# Mutating a nanobody against a lipoprotein

The target was a lipoprotein: MRETRSAAMNYRLVCSIALALAVSSCATRQVAEQERRQREDSVDQRMLPPQQGGGGNAGVASYTLAPTQRFRMPRALHSEAPVLPADSPRQTLAPTTVCAHLILSADGSVQRVDPMSDRDECAAGLLPDNADLMQSVRTTAQRWQFVPAAMCTYAPDVAQPAAPDDCTGATHVEPVPVTLSFAFTFEVRQGKVSVRTGKVAR

The starting nanobody, numbered sequentially like the target: QVQLVESGGGLVQPGGSLRLSCVDSRSIFRIATTNWYRQAPGKERELVAALNSDGKTRYADSVKGRFTISRDNAKNTVYLQMRDLKPEDTAVYYCQLYGGLWKPPPPWGQGTQVTVSS

A model of the two together, with the target as the first chain:
Amino acid sequence: MRETRSAAMNYRLVCSIALALAVSSCATRQVAEQERRQREDSVDQRMLPPQQGGGGNAGVASYTLAPTQRFRMPRALHSEAPVLPADSPRQTLAPTTVCAHLILSADGSVQRVDPMSDRDECAAGLLPDNADLMQSVRTTAQRWQFVPAAMCTYAPDVAQPAAPDDCTGATHVEPVPVTLSFAFTFEVRQGKVSVRTGKVAR
Amino acid sequence: QVQLVESGGGLVQPGGSLRLSCVDSRSIFRIATTNWYRQAPGKERELVAALNSDGKTRYADSVKGRFTISRDNAKNTVYLQMRDLKPEDTAVYYCQLYGGLWKPPPPWGQGTQVTVSS
């Protein structure tokens, strides 16, 4: 009786562990291979230069700099590209651009991500079929981290550095919130990988 | 600080019309891009219409031909004229300003509720 219970328990334990490990490893590898074979997707992201808002009194909408001040642009610390979910229904997607304002706080975190379409290249973000692209941007960019923008103040006779993100020699560095504009270009290519697995494009 | 006040929402029947208003307390919206957004319960805030400082307009495909964004500079007001309203237009509507330069936009206002009963 005890040997039968021990042997059954040992057999079950060994079989369960080996089967679970083997099944888990094979299934994970097979899923990864299927995703690679079924589609290739890429996201290109770039910061857009600020638009002058129709001229007028820009000082209300922008920081005003004294002659002894400069503005240090923020710098990305963590800016991983958005991805479509693995279960996305998109098997192919021609290059498609959606845009957003990223509102950064003075600590360099992303406070808000607001969809934008104030440029012609951003128009695809207004299509309901592309709501998944915008949602991916929102979810991913909300997690980005920056060295914050700053107002850097210099003594009157100190030469300011040429580089825009260099505040060397500043007597005061004040982190400030900022709005950045980004474009995200998604592309999904079905099937050169899928075609390589035996289905040549017809 | 700039404060945005949305108004003009209400309860309407399908096919009805409403005109929303967005008032900017600092009279700077004529030099900014003004966007209308909407948020239905359980959904993300989505861009509905945009009016650039140069007067160019853009619309979400779901509202194109039914909604018109416009600006009255004398009244410091941006409007969203909504026609042929549908149950799927039910949401809280918000306006927002973007100067396109370094400063953050104003905080979100309280919005104005639009309810299209079917």

Every structure and binding effect you will meet here was predicted by computation, not measured.

## I31→F and P107→A

We began with the starting nanobody as the reference. Its I31, in CDR1, grazed the target's glycines G53 to G55, and P107, in CDR3, grazed target R112. Predicted affinity for this candidate went down, so the reference stood. F31 lay against target G54 and N57, while A107 still only brushed R112. These contacts did not explain the loss.

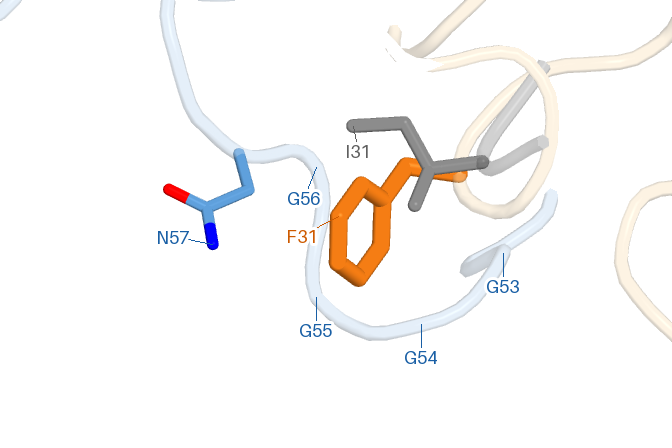
I31→F near target G53 to N57, with the old side chain gray, the new one orange and the target's residues blue. Each close-up shows one of several predicted models, with close polar atoms joined by dashes; the text counts only contacts that most of the models share.

## I31→R and N52→G

Here I31, beside the target's glycines, was mutated along with N52 of CDR2, which leaned on target D118 and hydrogen-bonded to its backbone. The predicted outcome was a gain in binding, and this candidate became the reference.

R31 still only skimmed the glycines, and G52 hardly reached D118. But look elsewhere: binder T33 now hydrogen-bonded to D118, binder S53 bonded to target Q51, and binder L97 met target V60. Binder R58 let go of target S117, and binder L101 of target S62. Removing a side chain may have let the loop around D118 settle differently, though neither mutation was tested alone.

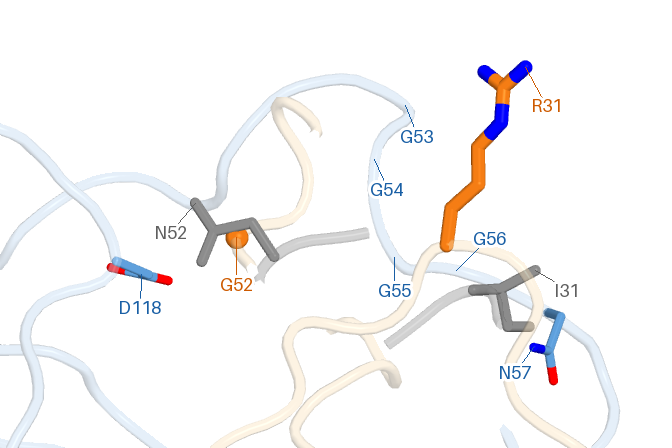
I31→R and N52→G, with target G53 to N57 and D118.

## I28→T and G99→L

The nanobody's I28, in CDR1, rested on target G59 and V60, and G99, in CDR3, lightly touched target G55 and V60. Modelled engagement of the target persisted essentially unchanged, and the reference stayed. T28 kept V60 and L99 reached target A61, while binder L97 lost V60. Small contacts had apparently just been traded.

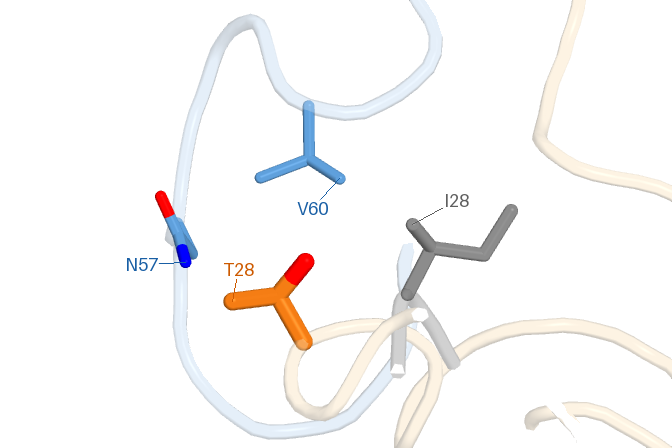
I28→T near target N57 and V60, with the old binder laid onto the new pose.

## T33→N and S53→T

T33, in CDR1, sat against target D118 and hydrogen-bonded to it; S53, in CDR2, bonded to target Q51. Engineered into the reference, these mutations roughly preserved predicted binding and were not kept. N33, another small hydrogen-bond donor, did the same job at D118. T53 gave up Q51 and merely grazed target G53, which suggested that the Q51 bond was dispensable.

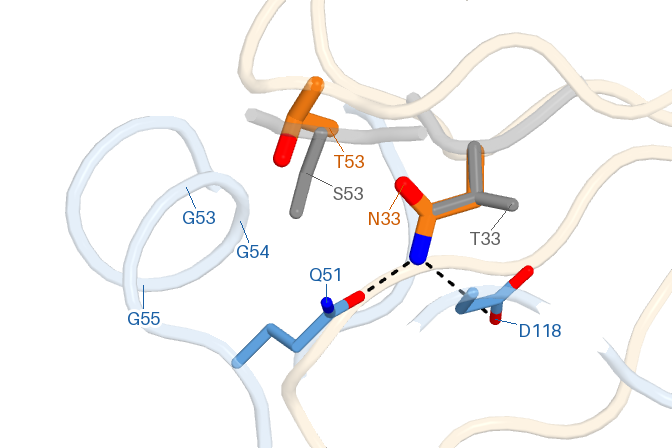
T33→N and S53→T, with target Q51, G53 to G55 and D118.

## N35→G and Y98→L

N35, in CDR1, just reached target P115. Y98, in CDR3, lay against target H101 and D114 and hydrogen-bonded to the aspartate. Predicted affinity fell sharply, and the reference stood. The candidate could not be placed reliably on the target, so we had no new contacts to read. Leucine has neither tyrosine's ring nor its hydroxyl, a plausible cause, although glycine at 35 could also have unsettled the fold.

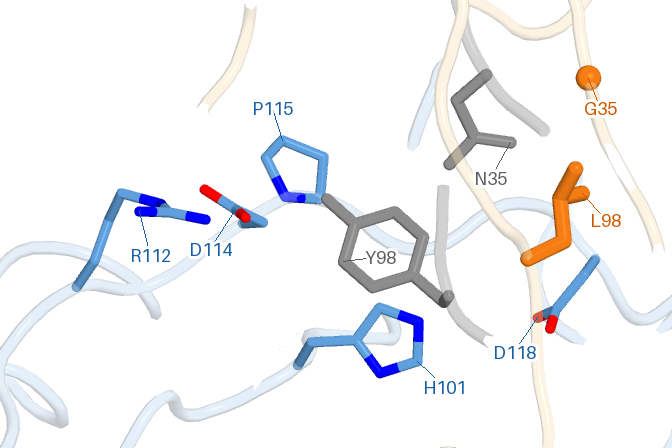
Y98→L and N35→G, with target H101, R112, D114, P115 and D118.

## D54→S and P107→E

D54, in CDR2, brushed target D118, and binder P107 had no lasting contact in this reference. The computed outcome was a loss of binding, and both mutations were dropped. E107 hydrogen-bonded to target Q111, and the backbone of binder P106 to target R112. Meanwhile S54 made no consistent contact, and binder S53 and L97 lost their partners. Both replacements of P107 had accompanied losses, so perhaps its rigid ring helped shape CDR3.

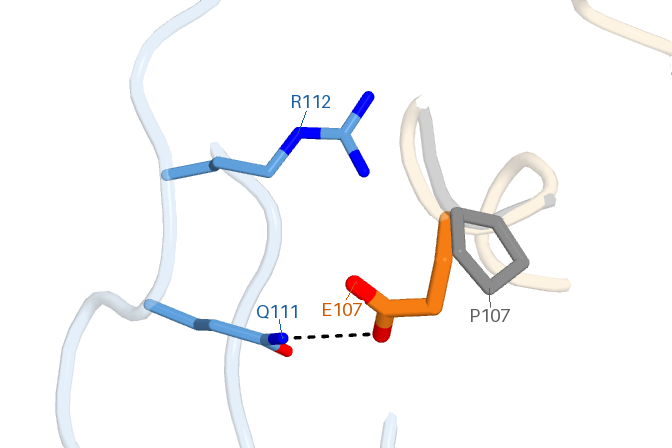
P107→E beside target Q111 and R112.

## S53→R and Y98→W

This candidate changed binder S53, bonded to target Q51, and binder Y98, seated against target H101 and D114. Predicted engagement waned drastically, leaving no trustworthy complex, and we kept the reference. Tryptophan is aromatic, but it is bulkier and cannot put a hydroxyl where tyrosine did. That may have mattered at D114, though the long arginine at 53 could have shared the blame.

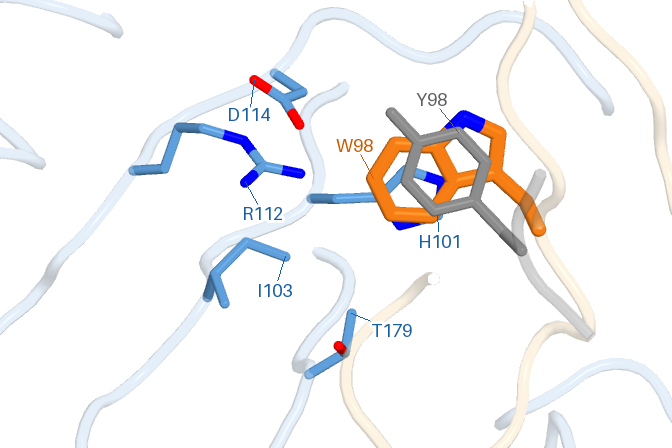
Y98→W, with target H101, I103, R112, D114 and T179.

## T33→R and R58→L

Both of these nanobody residues faced the same acidic loop. T33 hydrogen-bonded to target D118. R58, in CDR2, bonded to the D118 backbone, lay along D118 and R119, and formed a salt bridge with D120. Built into the reference, the pair greatly loosened predicted binding and was discarded. No dependable pose emerged. Leucine can offer neither the charge nor the side-chain hydrogen bond, and an arginine at 33 evidently did not compensate.

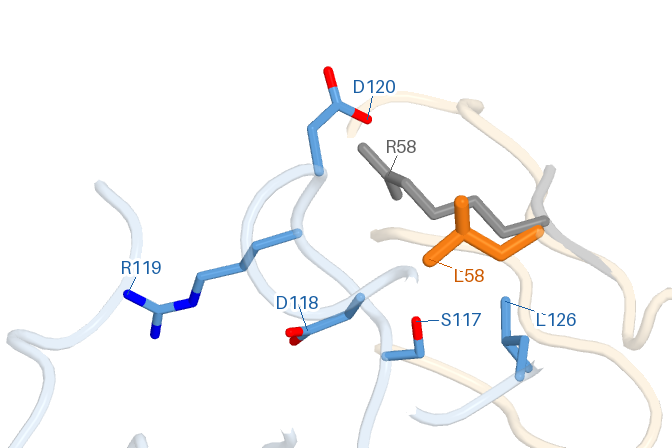
R58→L near target S117 to D120 and L126, with the variant laid onto the earlier design's pose.

## I28→L and R58→K

What about lysine in place of R58, with its several holds on target D118 to D120, together with leucine for I28, which touched target G59 and V60? Predicted affinity went down, and the reference remained. K58 kept the salt bridge to D120 but none of the other contacts, and L28 lost its grip. Charge alone may not have been enough: arginine's broad, flat tip can bond in several directions at once.

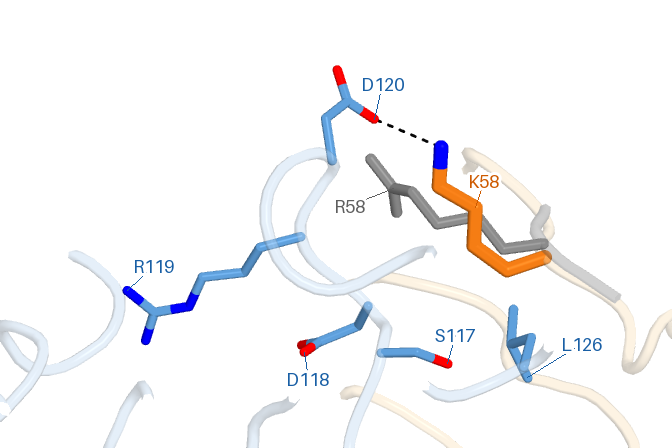
R58→K beside target S117 to D120 and L126.

## R58→S and L97→D

Next, R58, the partner of target D120, was mutated with L97, a CDR3 residue resting on target V60. The predicted result was a large loss of binding, so neither went forward. S58 hydrogen-bonded to target S117, but the salt bridge was gone. D97 found no stable partner, and binder Y37 no longer nestled against target P115. Losing a positive charge while adding a negative one probably suited this acidic region poorly.

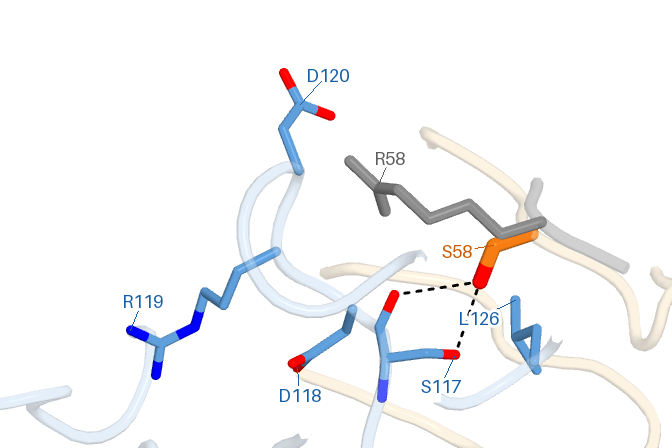
R58→S beside target S117 to D120 and L126.

## R31→Y and G99→P

In the reference, R31 skimmed target G53 to G55, and G99 skimmed target G55 and V60. Modelled engagement intensified, and this candidate became the new reference.

Notice that neither new residue touched the target consistently. The backbone of binder P106 gained a hydrogen bond to target R112, while binder T33 lost its bond to target D118, L97 left target V60, and W102 left target Y63. Those changes hardly explained a gain. Proline may have stiffened CDR3 in a useful shape, but we could not separate its effect from the tyrosine's.

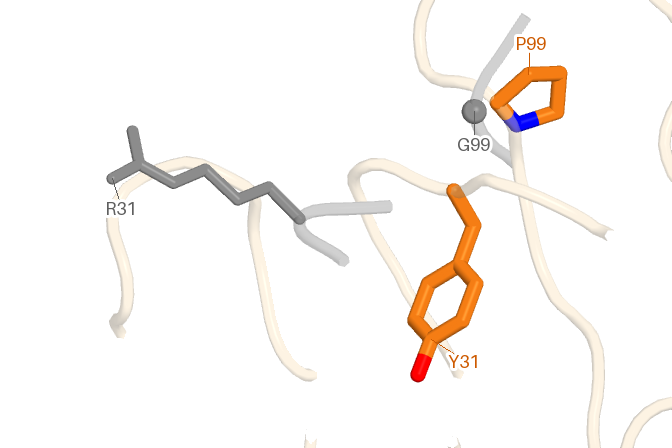
R31→Y and G99→P, with the old binder laid onto the new pose and no target residue close enough to be drawn.

## Y98→N and W102→S

Binder Y98 still held target H101 and D114. W102, also in CDR3, sat among target M47, P50, M73, V178 and L180, its backbone hydrogen-bonded to that of target T179. Introduced into the reference, the mutations severely loosened predicted binding and were set aside. The pose became too uncertain to interpret. Two small polar side chains presumably could not cover the surfaces that two large rings had occupied.

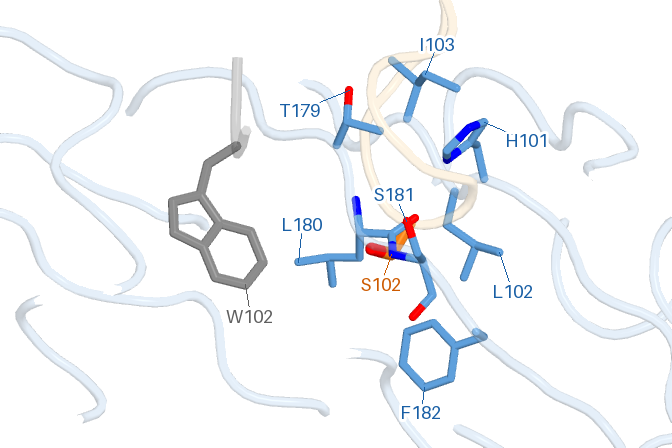
W102→S near target H101 to I103 and T179 to F182, with the variant laid onto the earlier design's pose.

## W102→F and K103→F

Beside W102 and its hydrophobic patch, binder K103 lay along target S62 and Y63, with its own backbone bond to target T179. Predicted affinity declined, and the reference held. F102 met target Y63 and F71 instead, and F103 met target A61. Both backbone bonds to T179 vanished, and binder P104 left target P177. The loop seemed to have slipped away from the target's strand, and new contacts elsewhere apparently did not make up for it.

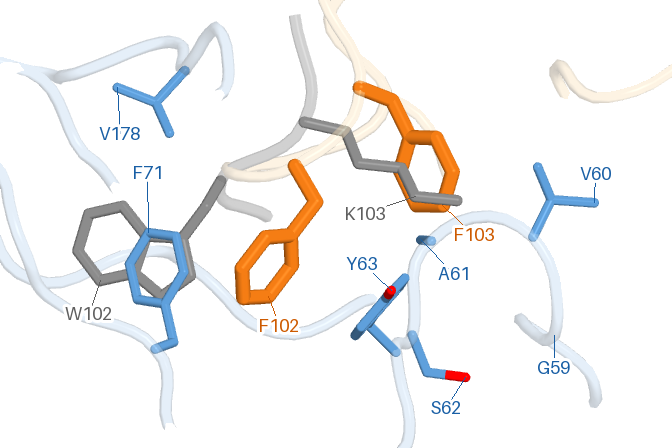
W102→F and K103→F, with target G59 to Y63, F71 and V178.

## K103→N and P104→S

These were CDR3 neighbors: K103 touched target S62, Y63 and T179, and P104 rested on target P177. The computed outcome was a steep loss of binding, with no credible pose, so the reference stayed. Asparagine lacks lysine's long carbon chain, and serine lacks proline's rigidity. Either might have disturbed the pairing with T179.

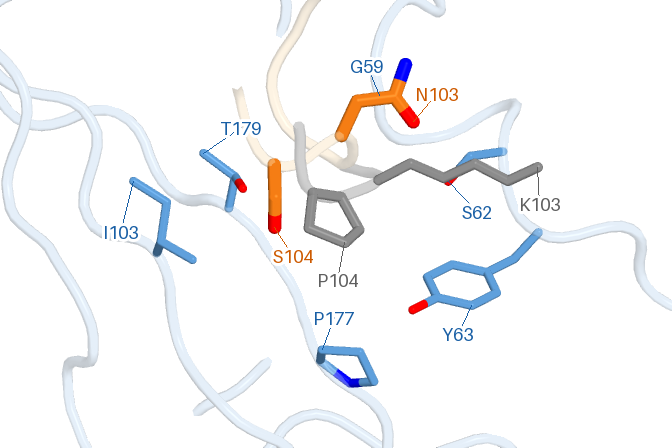
K103→N and P104→S, with target G59, S62, Y63, I103, P177 and T179.

## R58→Y and K103→F

This pair involved separate sites, binder R58 at target D118 to D120 and binder K103 at target S62, Y63 and T179. Predicted engagement weakened greatly, and the reference was retained. No reliable arrangement was found. F103 had already appeared in a milder loss, with a different partner mutation, so removing the salt bridge at 58 plausibly added to the damage.

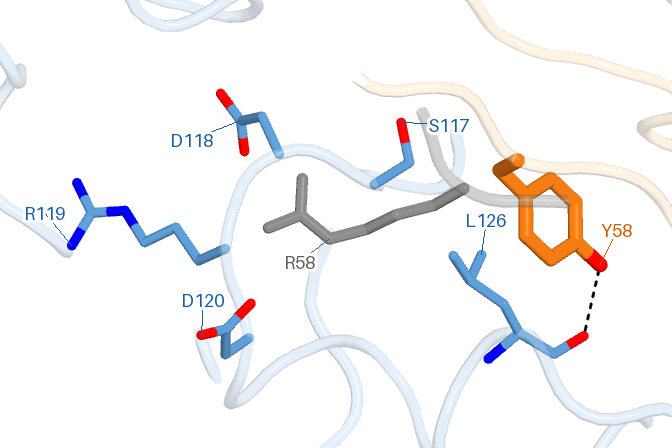
R58→Y beside target S117 to D120 and L126.

## Y98→L and P104→F

Within CDR3, Y98 contacted target H101 and D114, and P104 contacted target P177. Placed in the reference, these mutations loosened predicted binding dramatically and were not adopted. The complex could not be modelled with confidence. As with every replacement of Y98, the hydroxyl was gone, and here a bulky ring had also displaced a compact proline. Either could have been responsible.

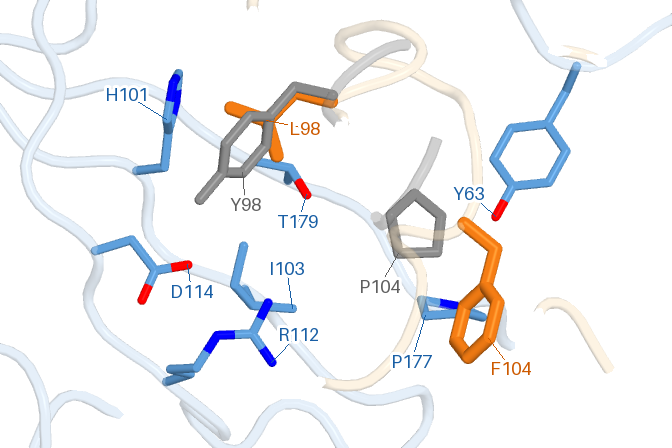
P104→F and Y98→L, with target Y63, H101, I103, R112, D114, P177 and T179.

## G100→S and P104→G

Binder G100 had no regular partner on the target, while P104 sat on target P177. Predicted affinity dropped steeply, no convincing pose remained, and the reference stood. Serine narrows the backbone angles available at 100, and glycine widens them at 104. Since every replacement of P104 came with a large loss, I would suspect that the loop needed its proline.

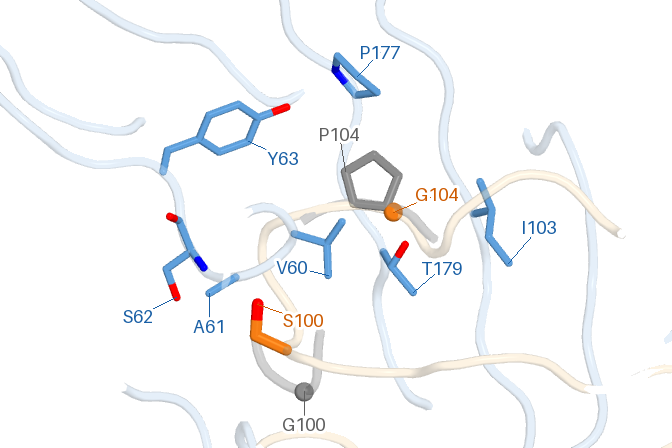
G100→S and P104→G, with target V60 to Y63, I103, P177 and T179.

## Y59→W and L101→G

Y59, in CDR2, brushed target L126, and L101, in CDR3, leaned on target S62. The predicted outcome was no real change in binding, and we kept the reference. W59 still only brushed L126. G101 made a backbone-to-backbone hydrogen bond with target Q51, and binder W102 regained target Y63, perhaps offsetting the missing leucine.

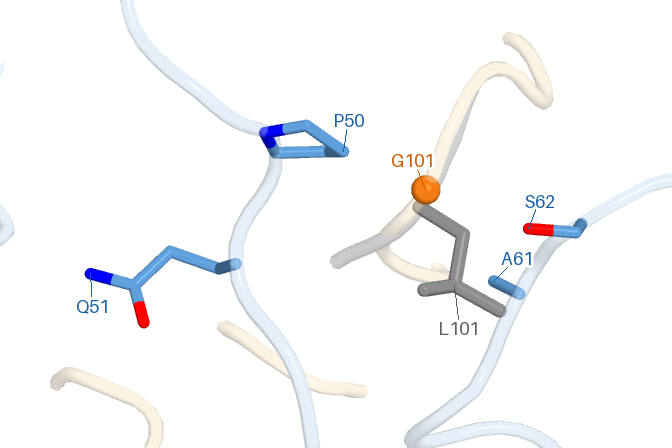
L101→G, with target P50, Q51, A61 and S62.

## The resulting design

The best design carried I31→Y (by way of arginine), N52→G and G99→P. Its modelled interface was confident, and it was predicted to bind far better than the start.

Its sequence: QVQLVESGGGLVQPGGSLRLSCVDSRSIFRYATTNWYRQAPGKERELVAALGSDGKTRYADSVKGRFTISRDNAKNTVYLQMRDLKPEDTAVYYCQLYPGLWKPPPPWGQGTQVTVSS

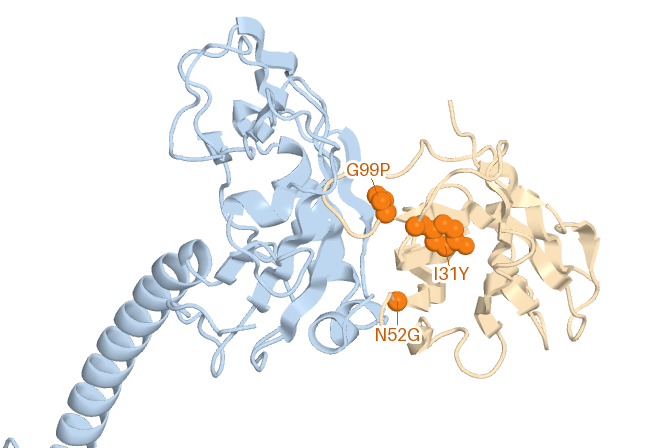
The whole final complex, with the target pale blue, the binder pale orange and the side chains that differ from the start as orange spheres.

## What this target wants from a binder

So what should you take away? Mutations came in pairs, which makes each lesson about a single position an inference. In CDR3, the predictions favored tyrosine at 98 against target H101 and D114, tryptophan at 102 in the hydrophobic patch around target V178 and L180, lysine at 103, and proline at 104 against target P177. The backbones of 102 and 103 bonded to target T179. In CDR2, they favored arginine at 58, facing target D118 to D120.

Other contacts were never tested by mutation. Binder Y37 and L47 met target P115, E44 and R45 held target R138, and K56 paired with target D120. Binder D61 bonded to target L126, P105 rested on target I103, and W108 lay against target R112 and D114.

The predicted gains came at 31, 52 and 99, which made little or no contact in the final complex, so glycine at 52 and proline at 99 may have helped through loop shape. Modest changes at 28, 33, 53, 59 and 101 could be tolerated. Above all, the predictions favored keeping the main contacts intact: avoid removing the charge at 58, shrinking the ring at 102, or replacing Y98 or P104.